# Designing a minibinder for an archaeal peroxiredoxin

The target is a thioredoxin-dependent peroxiredoxin from Archaea, an enzyme that reduces peroxides.

Target sequence: MQAGDMFPHFVLQDENGEKVDSDALRGVRYVIYFYSKDNTPGCTKEAVEFTGLYPKFMLRNVPIFGVSGDSPETHRKFRESQGLKVKLLSDPDHALAKEVGAFGTKKLYGKEVVGNIRSTFIVGRDGVVEEAWTNVKAGGHAQKVLDAMLSHFRDDEPMEF

Starting binder, 63 residues: MPLTPAQRERRRRLRRELRELGLKVWESGGSEALFEYIVELLRRAYRDDDWEEAIAEARRRIQ

A model of the two together, with the target as the first chain:
């Protein structure tokens, strides 16, 4: 999945068990990122860094979604324990992650495992990917995503959708 | 009725002002509800809303 591709349709449950449908996000630029598992150090750092930048995204109407195979209840507890402001979506069969190329073989403590690969997409108002990062390092990533989002943002952009 | 260039520029300035206000609310540890209200005002900003009253109301709530 790269810039210029149409981001696939999804309907996933958030941390409250409520469905988030990508069709309802048409007209809205959003960030969606994939991570392996709640409450692990790298995934916590990534989510906390996005939370620290949350107002800069939201004051431009750019919601942030984190996606893992964890349940809605696990996501809710993770959000509460870390004070997160990003919404977390449950992809328990990794179907969305596989579809966008955010799933595969990686190393964990010297062993090969299969799971989500840390990836991030900025999806434009028309559902087309504006920016894509695959196999990223957690630290400093949220700021790179913000900078890229700001490069696409226009204050006088018409509401065409 | 389409906006004139002057009206578009005025709305652009007001949107920037609302974003600055929302960031100030957030950084000062202000009400989450007030921050969300400012975000909602910014969502409406792409239409023919009365932005001056919205900014004035947001400023009154910050105090």
């Amino acid at each position: 999945m790269q810039a210029g591709d149409m981001f696939p349709h999804f309907v996933l449950q958030d941390e409250n068990g409520e469905k988030v449908d990508s069709d309802a996000l048409r007209g809205v630029r959003y960030v969606i990122y994939f991570y392996s598992k709640d409450n692990t150090p790298g995934c916590t750092k990534e989510a906390v860094e996005f939370t620290g930048l949350y107002p800069k995204f939201m004051l431009r109407n750019v919601p942030i979604f984190g996606v893992s195979g964890d349940s809605p209840e696990t996501h809710r507890k993770f959000r509460e324990s870390q004070g997160l402001k990003v919404k977390l979506l449950s992809d328990p069969d990794h179907a969305l992650a596989k579809e966008v190329g955010a799933f595969g073989t990686k190393k964990l403590y010297g062993k090969e495992v299969v799971g989500n690969i840390r990836s991030t997409f900025i999806v434009g108002r028309d559902g087309v990917v504006e920016e894509a990062w695959t196999n990223v390092k957690a630290g400093g990533h949220a700021q790179k995503v913000l900078d890229a989002m700001l490069s696409h943002f226009r204050d006088d952009e018409p509401m065409e959708f | 009725m389409p906006l004139t260039p002057a009206q578009r520029e005025r709305r652009r300035r007001l949107r920037r002002e609302l974003r600055e206000l929302g960031l100030k609310v957030w950084e000062s540890g202000g009400s989450e509800a007030l921050f969300e209200y400012i975000v909602e005002l910014l969502r409406r900003a792409y239409r023919d809303d009365d932005w001056e009253e919205a900014i004035a109301e947001a400023r009154r709530r910050i105090q």

The target site includes helical residues Tyr54, Pro55, Lys56, Met58, Leu59, Arg60, Asp155 and Asp156, plus loop residues Asn61 and Lys85. All structures and binding effects here are computed, not measured.

Substitutions are in the binder, and each variant is compared with the current lead, initially the starting design.

## p.Arg12Lys, p.Glu32Leu, p.Phe35Val

Arg12 in helix 1 forms a salt bridge with target Asp156. In helix 2, Glu32 pairs with target Lys85, and Phe35 covers Pro55, Met58 and Leu59. What follows from replacing all three?

Prediction: The combination is computed to be unfavorable. Leu32 meets target Tyr54, Pro55 and Lys85, but both salt bridges vanish and the smaller Val35 misses Met58. Any of these losses could contribute.

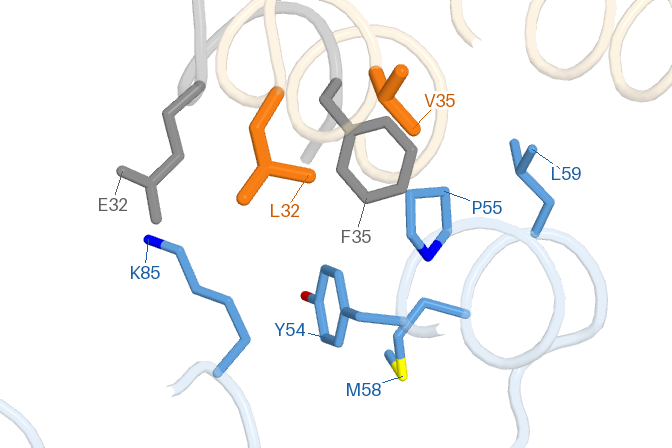
Binder p.Phe35Val and p.Glu32Leu with target Tyr54, Pro55, Met58, Leu59 and Lys85, showing old side chains in gray, new ones in orange and target residues in blue. Dashes in these pictures mark polar contacts in a single prediction; the discussion ignores those that don't recur across predictions.

## p.Trp26His

Trp26 in helix 1 rests against target Tyr54, Pro55 and Lys85. How does histidine compare?

Prediction: Predicted affinity falls. His26 reaches only Pro55, which binder Leu23 stops touching. The smaller, more polar ring probably covers this surface less well.

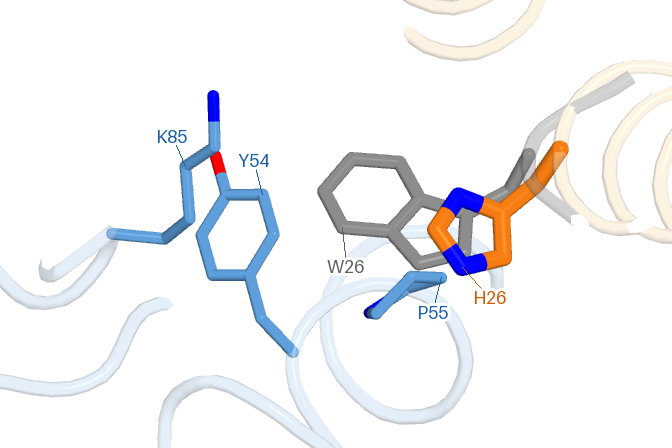
Binder p.Trp26His with target Tyr54, Pro55 and Lys85.

## p.Glu36Met

Glu36 in helix 2 makes no lasting target contact. What does methionine do here?

Prediction: The predicted effect is positive, and this variant becomes the current lead. Met36 grazes target Tyr54 and Met58, while binder Arg19 loses its packing against Leu59 and Phe153. An uncharged side chain may better suit the edge of this hydrophobic patch.

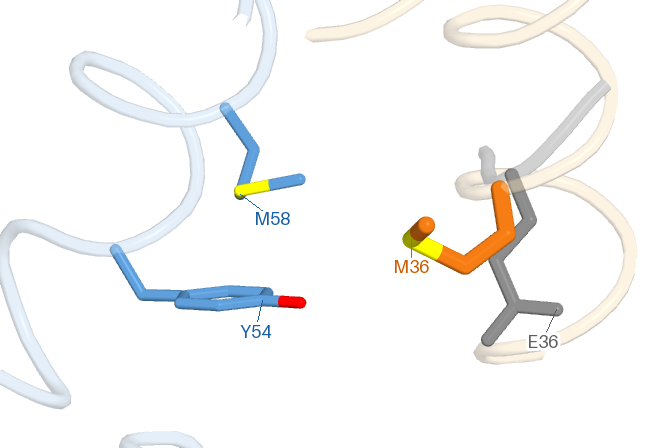
Binder p.Glu36Met with target Tyr54 and Met58.

## p.Arg19Ile, p.Gly30Ala, p.Tyr46Glu

Arg19 in helix 1 pairs with target Asp155 and hydrogen-bonds to the Leu59 backbone, but lies near positively charged Arg60. Loop residue Gly30 has no stable contact, and Tyr46 in helix 2 touches target Pro158 and Met159. How does this trio fare?

Prediction: A predicted gain makes this the current lead. Ile19 nestles against target Leu59 and Arg60, Ala30 stays clear, and Glu46 retains Met159. Relief of charge repulsion may help, though no substitution is tested alone.

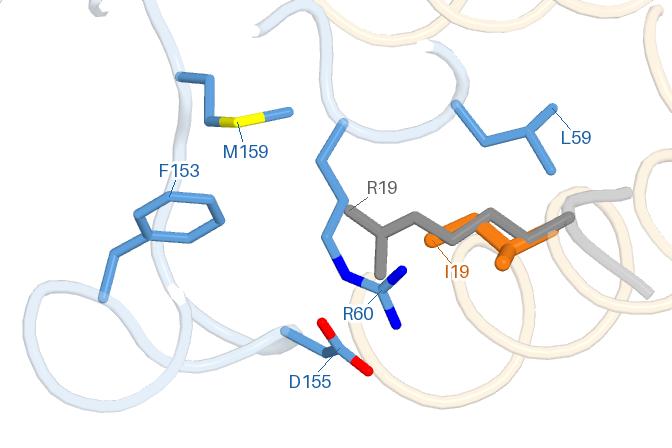
Binder p.Arg19Ile with target Leu59, Arg60, Phe153 and Asp155.

## p.Arg12Asn

Arg12 now leans against target Asp155 and Asp156. Does its charge matter?

Prediction: Computed binding is about the same, so the current lead stays. Asn12 keeps both neighbors and hydrogen-bonds to the Asp155 backbone, suggesting that a neutral polar group suffices.

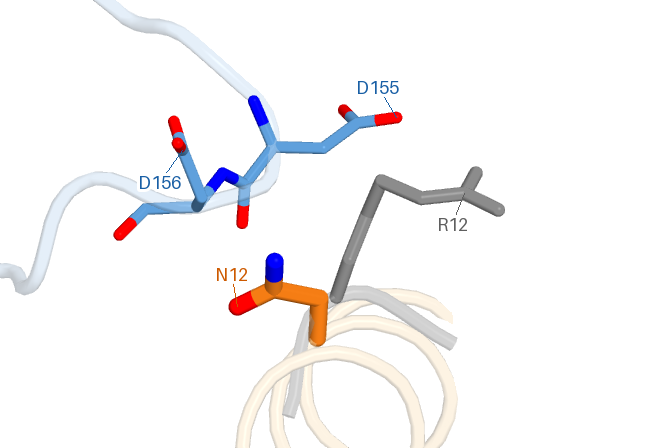
Binder p.Arg12Asn with target Asp155 and Asp156.

## p.Arg15Lys, p.Arg16Lys, p.Leu42Arg

In helix 1, Arg15 skims target Asp155 through Pro158, and Arg16 has no persistent contact. Leu42 in helix 2 sits against target Leu59. What is the joint effect?

Prediction: The result is a predicted loss. Lys15 and Arg42 hydrogen-bond to the target backbone at Asp155 and Leu59, respectively, and Lys16 stays clear. Arg42 trades Leu59 packing for Arg60 and Phe153, so like charges meeting is one possible cause.

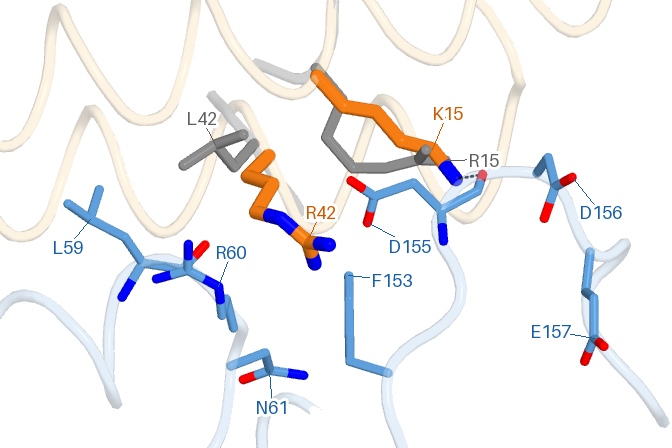
Binder p.Arg15Lys and p.Leu42Arg with target Leu59, Arg60, Phe153 and Asp155.

## p.Arg12His, p.Phe35Leu, p.Leu42Tyr

Arg12 touches target Asp155 and Asp156, Phe35 spans Pro55, Met58 and Leu59, and Leu42 adjoins Leu59. What happens when they change together?

Prediction: The predicted effect is strongly negative. No reliable binding arrangement emerges, so contacts cannot explain the result.

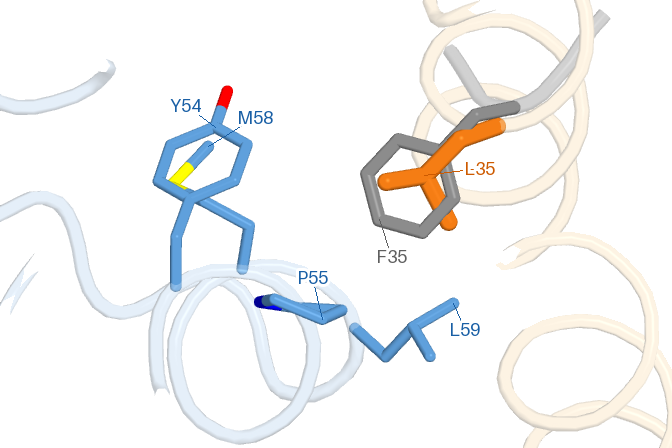
Binder p.Phe35Leu with target Tyr54, Pro55, Met58 and Leu59.

## p.Arg11Met, p.Arg15Tyr, p.Trp26Leu

In helix 1, Arg11 brushes target Pro158, Arg15 skims Asp155 through Pro158, and Trp26 covers Tyr54, Pro55 and Lys85. How do these uncharged replacements perform?

Prediction: Predicted affinity falls sharply, and the binder shifts position. Met11 loses contact, Tyr15 meets target Pro158, and Leu26 touches Pro55 and Lys56. Binder Phe35 also leaves Met58. Losing tryptophan plausibly contributes, as with histidine earlier.

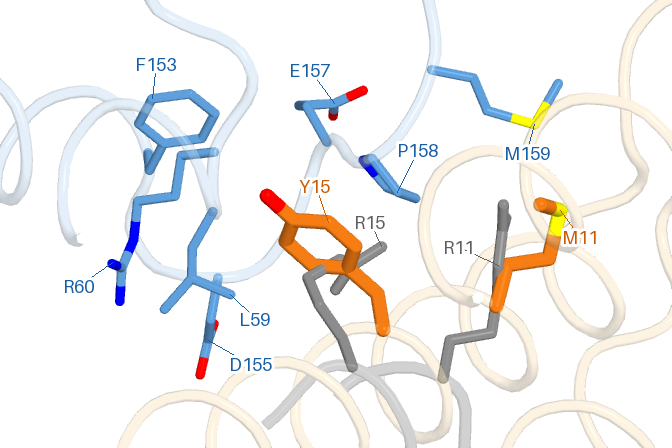
Binder p.Arg15Tyr and p.Arg11Met with target Asp155, Glu157, Pro158 and Met159.

## p.Glu32Asp

Glu32 forms a salt bridge with target Lys85. What does a shorter acid do?

Prediction: The change is computed to be neutral and is not kept. Asp32 preserves the bridge, so either length appears adequate.

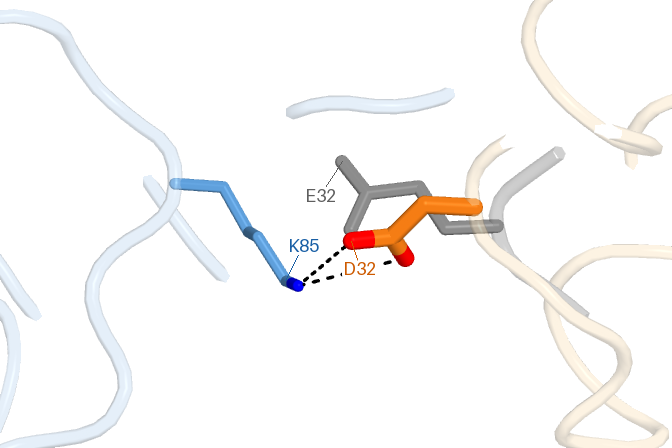
Binder p.Glu32Asp with target Lys85.

## p.Leu42Ile

Leu42 lies against target Leu59. How does its isomer compare?

Prediction: Predicted affinity rises, and this becomes the current lead. Ile42 has the same partner. Branching nearer the backbone may improve the fit, but the contacts do not show why.

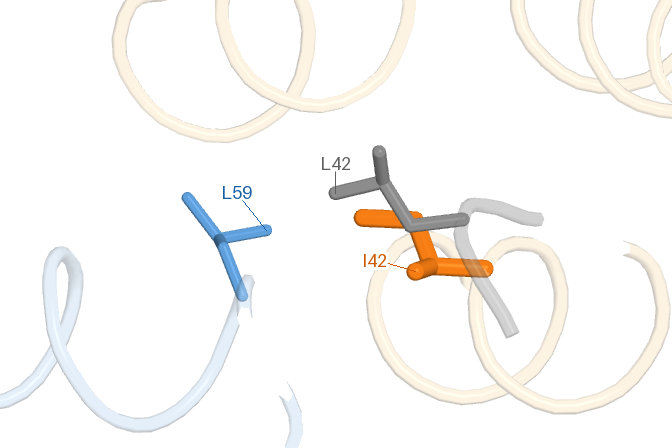
Binder p.Leu42Ile with target Leu59.

## p.Arg43Tyr

Arg43 in helix 2 touches and hydrogen-bonds to target Asn61. What does an aromatic ring change?

Prediction: Computed affinity holds level, and the current lead stands. Tyr43 still touches Asn61 and reaches target Phe161, perhaps offsetting the lost hydrogen bond.

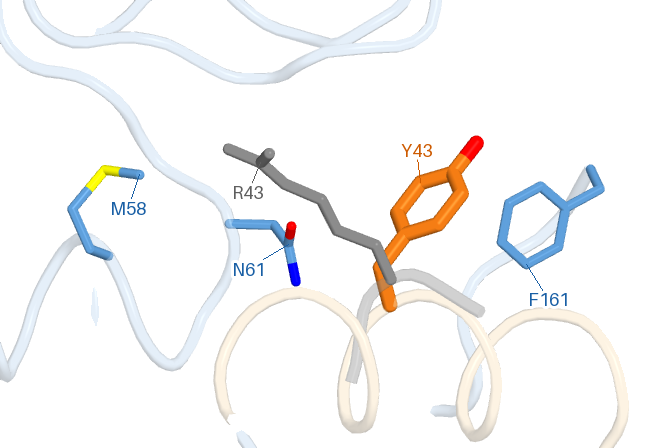
Binder p.Arg43Tyr with target Met58, Asn61 and Phe161.

## p.Asp49Asn

Loop residue Asp49 makes no regular target contact. Does neutralizing it matter?

Prediction: The predicted effect is negligible, and Asp49 stays. Asn49 also remains outside the interface, which probably explains the tolerance.

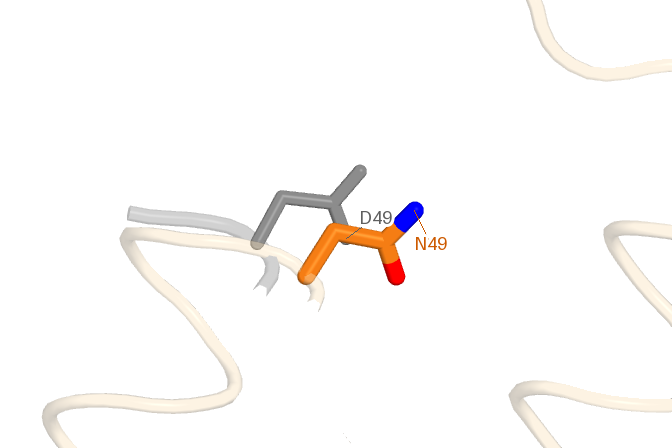
Binder p.Asp49Asn, with no target residue close enough to draw.

## p.Arg59Glu

Binder Arg59 in helix 3 has no stable target partner. What follows from reversing its charge?

Prediction: Predicted affinity is essentially unchanged, and Arg59 is retained. Glu59 likewise finds no partner and is probably too distant to matter.

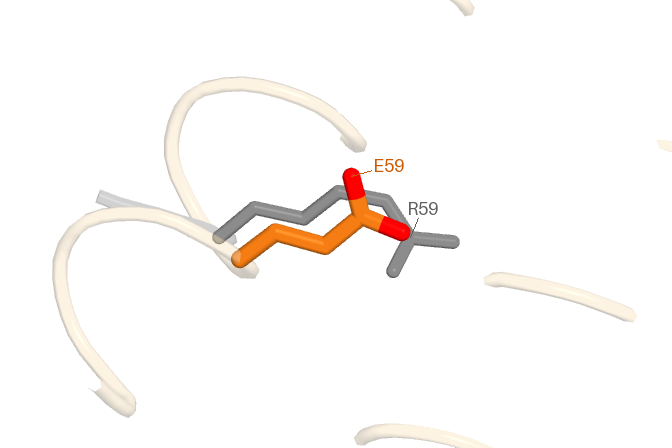
Binder p.Arg59Glu, with no target residue near enough to show.

## p.Val25Ala, p.Tyr37Phe, p.Arg43Tyr

Val25 in helix 1 and Tyr37 in helix 2 lack lasting target contacts, while Arg43 hydrogen-bonds to target Asn61. How does this combination compare?

Prediction: There is no clear predicted gain or loss, so the current lead remains. Ala25 and Phe37 stay off the target, and Tyr43 meets Asn61 and Phe161, as it does alone.

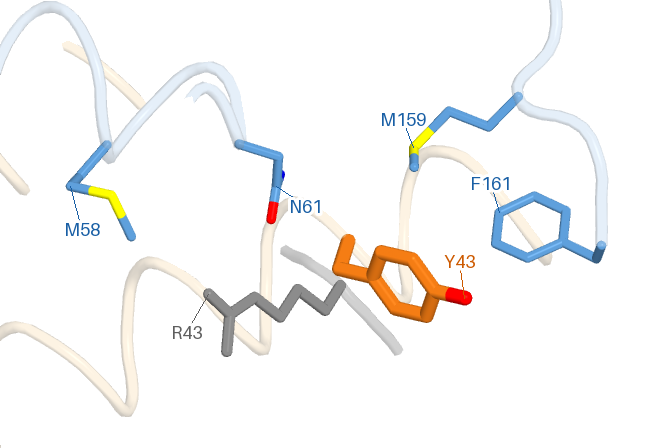
Binder p.Arg43Tyr with target Met58, Asn61, Met159 and Phe161.

## p.Leu23Ser

Leu23 in helix 1 presses against target Pro55 and Leu59. What does serine do here?

Prediction: The substitution is computed to be unfavorable. Ser23 only grazes Leu59, probably being too small and polar to cover this hydrophobic surface.

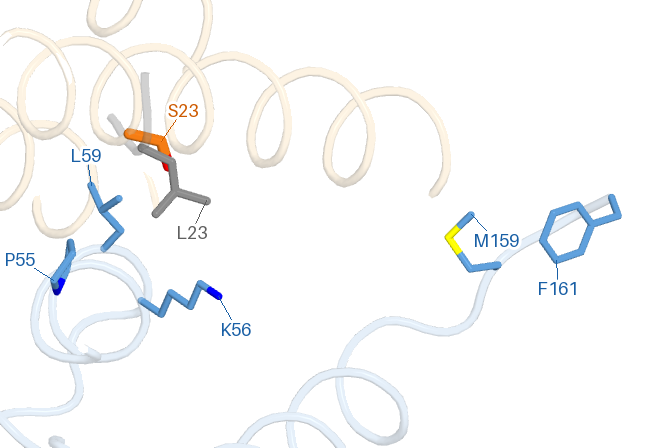
Binder p.Leu23Ser with target Pro55, Lys56 and Leu59.

## p.Ile19Leu, p.Gly22Ala, p.Val39Ile

In helix 1, Ile19 contacts target Leu59 and Arg60, and Gly22 brushes Leu59. Val39 in helix 2 meets Met58 and Leu59. What is the effect of reshaping all three?

Prediction: The predicted loss is large, and no trustworthy arrangement is found. Crowding around target Leu59 is conceivable, but there are no dependable contacts to confirm it.

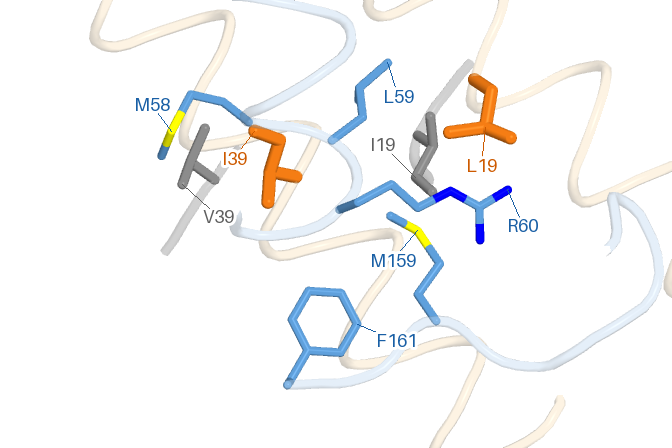
Binder p.Ile19Leu and p.Val39Ile with target Met58, Leu59 and Arg60.

## The final design

The best design carries p.Arg19Ile, p.Gly30Ala, p.Glu36Met, p.Leu42Ile and p.Tyr46Glu. Its interface is confidently modelled, and its predicted binding is far better than the starting design's.

Final sequence: MPLTPAQRERRRRLRRELIELGLKVWESGASEALFMYIVELIRRAERDDDWEEAIAEARRRIQ

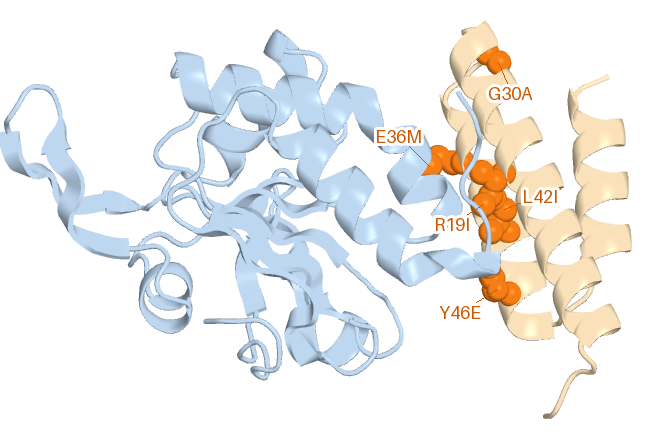
The final complex, with the target pale blue, the binder pale orange and side chains differing from the start as orange spheres.

## What the target wants

The predictions favor hydrophobic coverage of target Pro55, Met58 and Leu59 by binder Ile19, Leu23, Phe35, Val39 and Ile42. They also favor a large aromatic, Trp26, across target Tyr54, Pro55 and Lys85, with Met36 at the patch's edge.

At the rim, either acid at binder position 32 pairs with target Lys85, and Arg15 bridges to Asp156 in the final model. Binder position 12 tolerates arginine or asparagine, and position 43 arginine or tyrosine.

The predictions argue against smaller, more polar residues at binder positions 23 and 26. Less certainly, because the evidence comes from combined substitutions, they discourage shrinking Phe35, placing positive charge beside target Arg60 and adding bulk around Leu59.